# A nanobody against an AIG2-like protein from Arenibacter

A glutamate near the end of a helix marked this site, lying against all of CDR1's closest stretch, part of CDR2 and a framework arginine of the starting nanobody. The target was a gamma-glutamylcyclotransferase AIG2-like domain-containing protein from Arenibacter. Every structure and binding effect described here came from computation, with nothing measured.

Target sequence: MNGKSTIKIQEGKVGMIGYGMLSSLESLEEILGRKYEDPTYWIHLSGLQRAWNFVAPNNDPNFPAEYINYESFYLKNNSAIPYEKSIFLNIIENKDIRLNCTLYFLTHEELALFDQFELGYTRIDVTDRVEEYNFENGKVYAYKALPEYEYDDINDGDKSIIEKRYLDLVLASYDKLGKEHKLEFEQSTLPHDPKLVAPVIHRKIRE

Starting nanobody: QVQLQESGGGLVQPGGSLRLSCAASGTGDRLSAPGWYRQAPGKERELVASIFISWGTSYAESVEGRFTISRDNVKNTLYLQMNSLKPEDTAMYYCRDKKHDSWGQGTQVTVSS

Modelled complex:
């Protein structure tokens, strides 16, 4: 007992981490399709760092057709310019960093909904990385990029974009928690290249 | 299960505007991957606009730049702002919640001089 409190996970429940968009309760509830009425915990994961290095083709054939049945354009000087890849947040090993994030408790069936949403990611067991709590009767998971979507270096990147709306959503979710949480987000996140950020539009491809 | 109620349709002249609302009800339920569809007489129902979780919106080409989809998560309500309306926008407009596979009963929009 490293001075940690113990959470006894309710039967049939499992922990899920939000470290980016899922730190937003509104985003969580949209995927769930219901109000989230259990406690939300603000915690730290040891030895993990946020990074802007999940990269997937916009037309990736491994994704369901409904996720690739559109064309994507970034906006520059009032022009819409096609781009090929989207960049999202990921977590990577870094022993010197602690990651501030949310912890939710969901049923196993509900966590399966997030598996379907987190295309190109996989669950990792982070139970022993939670600094504030020990757990009984269950595990805590976070989503980490599959190796084929994890990039160390983005080059030829006139075709890879961080959607400004996504970045703004993530930043706003931490900004609402106050100055200290926002500062810690910045300290636990590898900086993105600002040139990769742009407003985008998505146009439905006719079937 | 979520129940959907559309409102805000009506008769309008070309170039006019309307704002459609879709109120979702059901204890504990939230709109998930919602969208607006329309069906003109004798035609198939078509997607008009959808809103993806936190990633943005998409539109049918025929309405892009004129229509705006939005949502209010506190009110659990989906909106469609329709500007610069044209006679070809005449249709019954339906709200859908994709996760719950739920449809509203529709609201009529008629654009005529």
């Amino acid at each position: 007992m490293n001075g940690k409190s113990t959470i006894k996970i309710q039967e049939g429940k499992v922990g899920m981490i939000g470290y980016g968009m899922l730190s937003s309760l509104e985003s969580l509830e949209e995927i769930l399709g219901r109000k989230y009425e259990d406690p939300t915990y603000w915690i730290h994961l040891s030895g993990l760092q946020r990074a802007w290095n999940f990269v997937a083709p916009n037309n990736d054939p491994n994704f369901p057709a409904e996720y690739i049945n559109y064309e994507s354009f970034y906006l520059k000087n009032n022009s819409a310019i096609p781009y090929e890849k989207s960049i999202f947040l990921n977590i990577i090993e870094n022993k010197d960093i602690r990651l501030n994030c949310t912890l939710y408790f969901l049923t196993h069936e509900e966590l399966a909904l997030f598996d379907q949403f987190e295309l190109g990611y996989t669950r990792i067991d982070v139970t022993d990385r939670v600094e504030e709590y020990n757990f009984e009767n269950g595990k805590v998971y976070a989503y980490k990029a599959l190796p084929e979507y994890e990039y160390d270096d983005i080059n030829d990147g006139d075709k890879s974009i961080i959607e400004k709306r996504y970045l703004d959503l993530v930043l706003a979710s931490y900004d609402k928690l106050g100055k200290e949480h926002k500062l810690e987000f910045e300290q636990s996140t590898l900086p993105h290249d600002p040139k990769l950020v742009a407003p985008v539009i998505h146009r439905k491809i006719r079937e | 299960q979520v129940q959907l109620q559309e409102s805000g349709g009506g008769l309008v002249q070309p170039g006019g505007s309307l704002r459609l609302s879709c109120a979702a009800s059901g204890t504990g339920d939230r709109l998930s991957a919602p969208g607006w569809y329309r069906q003109a007489p004798g035609k198939e129902r078509e997607l008009v606009a959808s809103i993806f979780i936190s990633w943005g919106t998409s539109y049918a080409e025929s309405v892009e730049g004129r229509f705006t989809i939005s949502r209010d998560n506190v009110k659990n309500t989906l909106y469609l702002q329709m500007n610069s309306l044209k006679p070809e926008d005449t249709a019954m407009y339906y709200c859908r919640d994709k996760k719950h596979d739920s449809w509203g009963q529709g609201t009529q929009v008629t654009v005529s001089s």

That glutamate was target E30. Numbering runs sequentially along each chain, without an antibody scheme. All mutations were in the binder, and each variant was compared with the reference, the best design up to that point.

## CDR1 and CDR2 around the E30 helix

S32T changed a CDR1 serine that lay against target E30 and hydrogen-bonded to its backbone. The variant ranked far lower and could not be placed reliably on the target. Threonine keeps the hydroxyl, so the contacts offered no clear explanation.

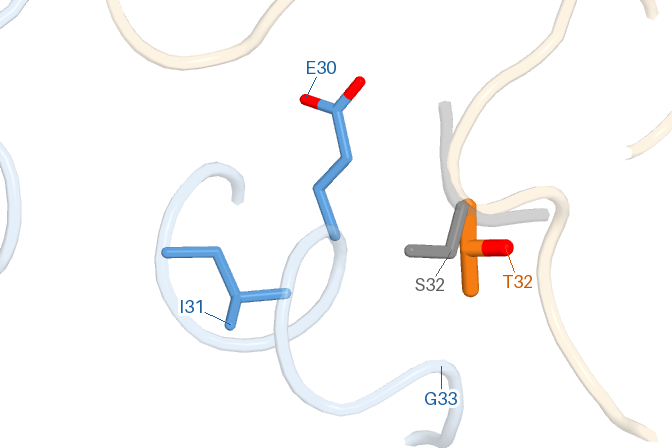
S32T beside target E30, I31 and G33, with the old side chain gray, the new one orange and target residues blue. The close-ups each come from a single predicted structure, whose polar contacts are dashed; some don't hold up in repeat predictions, and the text doesn't count them.

G28Q added a polar side chain where CDR1 only grazed target G33 and K35. It was predicted to impair binding. The binding mode became uncertain, leaving the cause open.

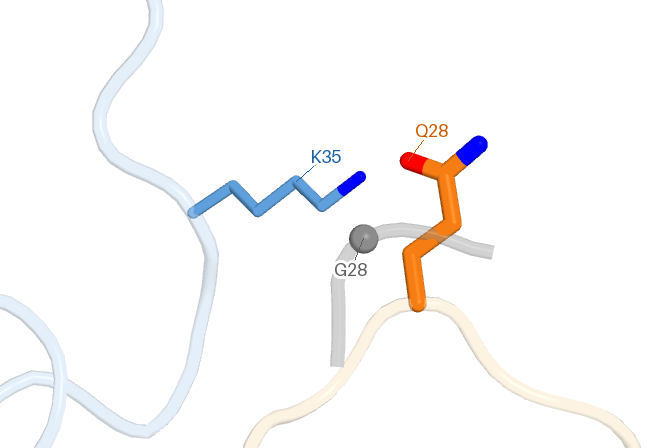
G28Q near target K35.

G56T replaced a CDR2 glycine at the edge of target E163 and R165. This variant ranked lower, with no dependable complex to show why.

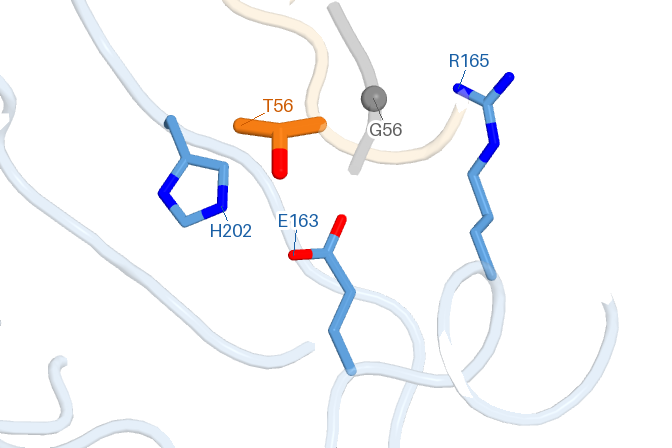
G56T with target E163, R165 and H202.

G28S put a smaller polar group at the glycine skimming target G33 and K35. It too was predicted to impair binding and left the placement unsettled. Since serine is small, bulk alone seemed an unlikely cause.

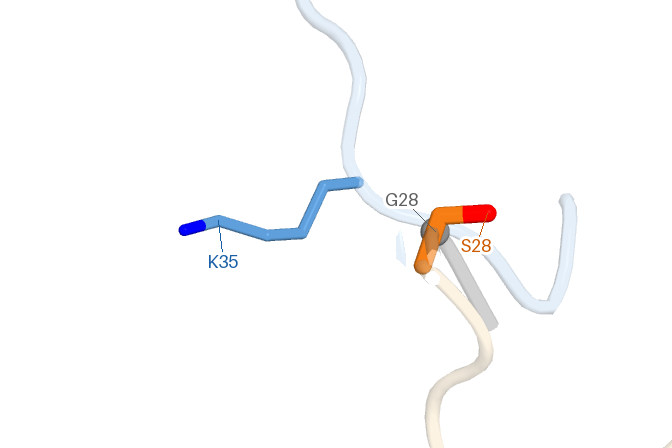
G28S near target K35.

R30G/L31F/I53V changed three residues together. Binder R30 had formed a salt bridge with target E29 and a backbone hydrogen bond with G33, while resting along G33, R34 and K35. Binder L31 had brushed target E30, and I53 had nestled against S27, E30, I31 and F117. The variant ranked far lower, without a convincing fit. Losing a charge pair and trimming a hydrophobic contact were both plausible costs, but could not be separated.

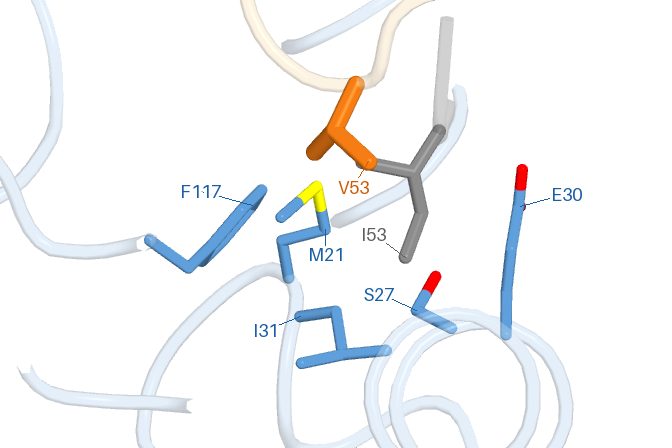
I53V, laid onto the earlier design's pose, with target M21, S27, E30, I31 and F117.

R30S/I53F/K99R altered the same arginine and isoleucine, plus a CDR3 lysine that leaned on target L32 and G33. The combination was predicted to impair binding severely, and no reliable complex emerged. Serine could not replace the salt bridge, and phenylalanine may have crowded the helix, though no single mutation could be blamed.

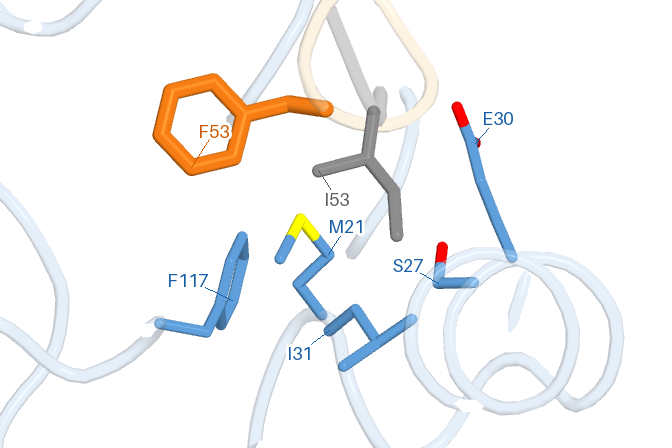
I53F, laid onto the earlier design's pose, with target M21, S27, E30, I31 and F117.

L31Y swapped the leucine that brushed target E30 for an aromatic residue. The ranking fell sharply and the placement became doubtful. With so little target contact to lose, the leucine may have mattered for the shape of CDR1.

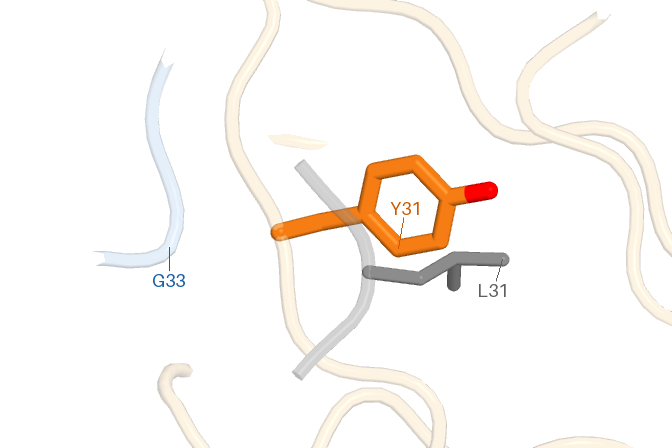
L31Y, laid onto the earlier design's pose, near target G33.

I53D introduced a charge where isoleucine had met target S27, E30, I31 and F117. It ranked far lower, with no settled binding mode. A carboxylate was probably costly to bury beside hydrophobic I31 and F117, and may also have been repelled by E30.

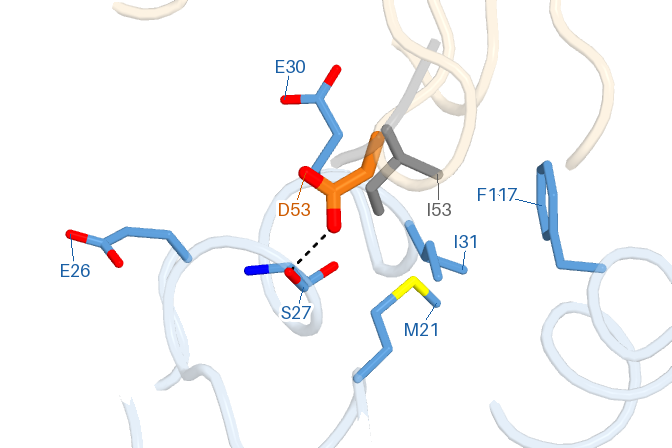
I53D among target M21, E26, S27, E30, I31 and F117.

## CDR1 along the G33 to E37 loop

G28R/D29N/T57E changed three peripheral residues. Binder G28 had lightly touched target G33 and K35, D29 had skimmed G33 and R34, and T57 had grazed H202. The variant was predicted to improve binding and became the reference. R28 made a backbone-to-backbone hydrogen bond with target K35, while N29 and E57 stayed marginal. Elsewhere, binder W55 gained contact with target Y70. Better seating of the loops may have helped, but the credit belonged to the set.

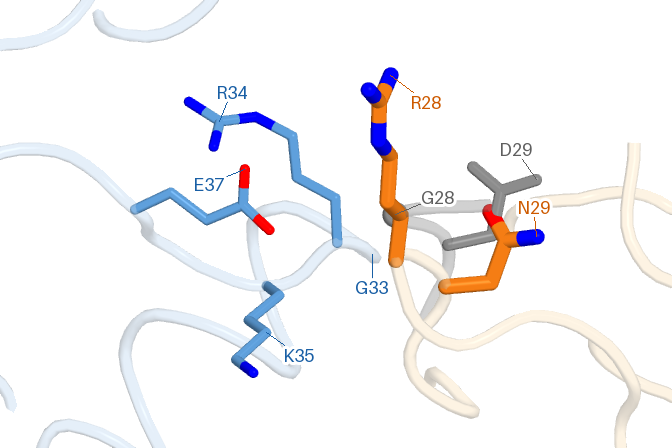
G28R and D29N with target G33, R34, K35 and E37.

R30N/S32V/A33S rewrote the middle of CDR1. Binder R30 still held target E29 and the G33 to K35 stretch, although its charge sat close to that of K35. Binder S32 and A33 both hydrogen-bonded to target E30. The variant ranked far lower and had no trustworthy placement. Every variant lacking R30 had fared badly, suggesting that its salt bridge mattered, but each had carried other mutations too.

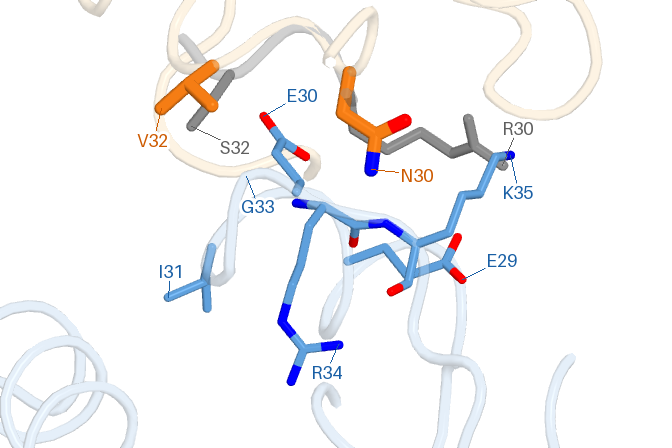
R30N and S32V with target E29, E30, I31, G33, R34 and K35.

R28T shortened the residue whose backbone bonded to target K35. The ranking was essentially unchanged, and the reference kept R28. Threonine made the same bond, so the arginine side chain apparently contributed little in this setting.

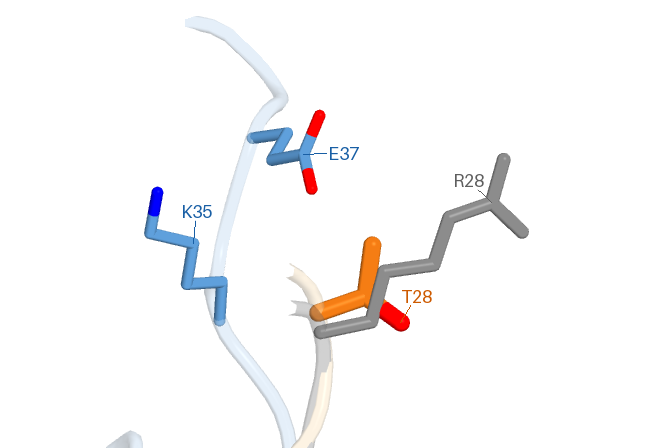
R28T with target K35 and E37.

## CDR2 near E163 and H202

G56R placed a long, positive side chain at the glycine that now only grazed target R165. It ranked higher and was carried forward. R56 formed a salt bridge with target E163, hydrogen-bonded to S86 and H202, and lay against E163 and H202. Arginine probably reached partners that glycine and threonine could not.

The surroundings shifted too. Binder F52 left target E30 for Y70 and H202, and I53 gained packing on F117. Binder S32 stopped packing against E30, and A33 lost its hydrogen bond to it.

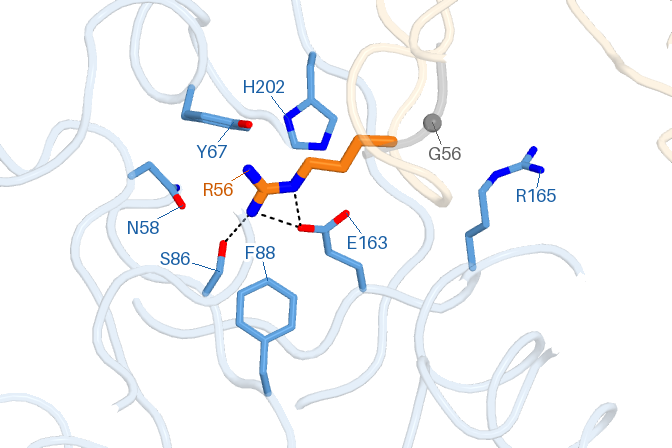
G56R with target N58, Y67, S86, F88, E163, R165 and H202.

## CDR1 beside E30 and K35

S32V, now on its own, removed a serine that still hydrogen-bonded to the backbone of target E30. It was predicted to improve binding and became the reference. The valine only brushed target E30, I31 and G33, but binder N73 gained a hydrogen bond to E30, and binder R30 no longer had its charge close to K35. Hydrogen bonds from binder S54 to target S27 and from W55 to E163 disappeared. The benefit may have come from repositioning. Because similarly shaped threonine had ranked far lower in the starting design, the background probably mattered.

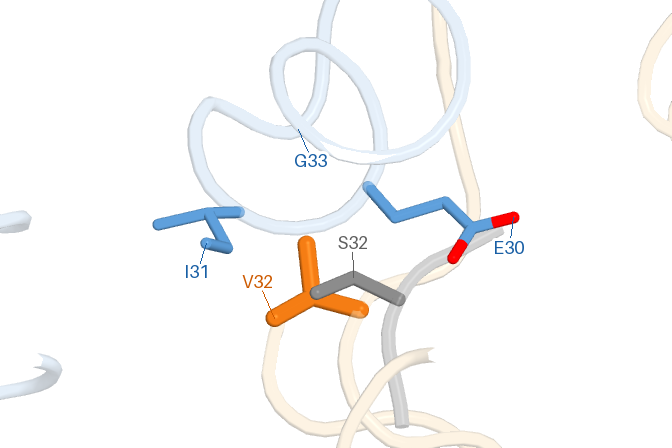
S32V with target E30, I31 and G33.

R28T was tried again, with the arginine now making a salt bridge to target E37 as well as its backbone bond to K35. This time it ranked far lower. Threonine only skimmed target R34 and K35, and binder N73 lost a hydrogen bond to target E26. The side chain had apparently acquired a job since the earlier test, which would explain the different outcomes.

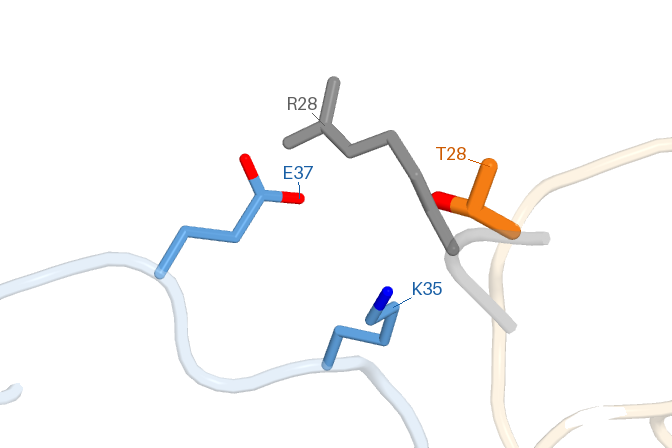
R28T with target K35 and E37.

L31Q made a polar residue of the leucine that lightly touched target E30. It was predicted to impair binding greatly. Glutamine found no consistent partner, binder R28 lost its bonds to target K35 and E37, and binder R30 stopped packing on E29. New contacts from binder V32 to target E66 and from I53 to E30 did not compensate. As with tyrosine, the result suggested that leucine supported the loop's conformation.

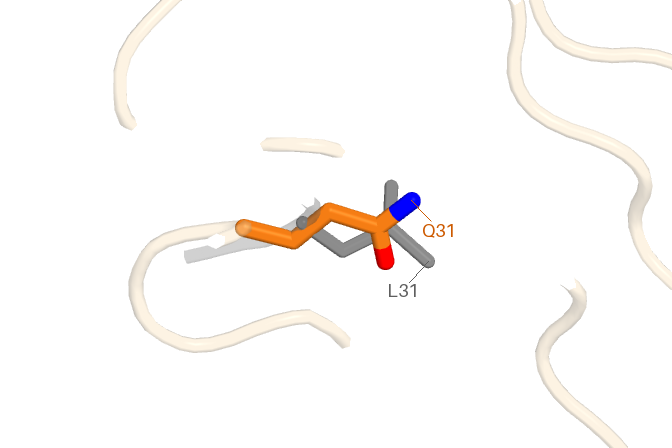
L31Q, with the old binder laid onto the new pose and no target residue close enough to draw.

## The whole interface

The best design carried G28R/D29N/S32V/G56R/T57E. It ranked far higher than the start, and its interface was predicted with confidence.

Final nanobody: QVQLQESGGGLVQPGGSLRLSCAASGTRNRLVAPGWYRQAPGKERELVASIFISWRESYAESVEGRFTISRDNVKNTLYLQMNSLKPEDTAMYYCRDKKHDSWGQGTQVTVSS

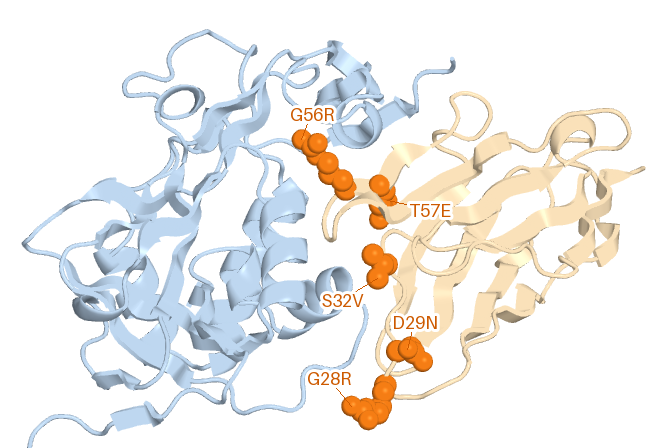
The final complex, with the target pale blue, the binder pale orange and side chains that differ from the start as orange spheres.

The predictions favored long, positive binder side chains facing the target's glutamates: R28 to E37, R30 to E29, R56 to E163, R71 to E30 and K98 to E66. Only R28 and R56 were tested through single mutations. Binder E57 paired with target R165, and E61 and E64 with R203, while backbone hydrogen bonds tied the binder to target G33, K35 and H202.

Between these charges, the models favored a hydrophobic CDR2. Binder F52 lay on target Y67 and Y70, I53 on Y67 and F117, and W55 among M21, F88, F117 and Y166, though F52 and W55 were never varied.

In CDR1, the predictions favored leucine at 31 and, once R56 was present, valine at 32. They argued against an acid at binder position 53, tyrosine or glutamine at 31, shortening R28 once it reached E37 and, less certainly, giving up R30.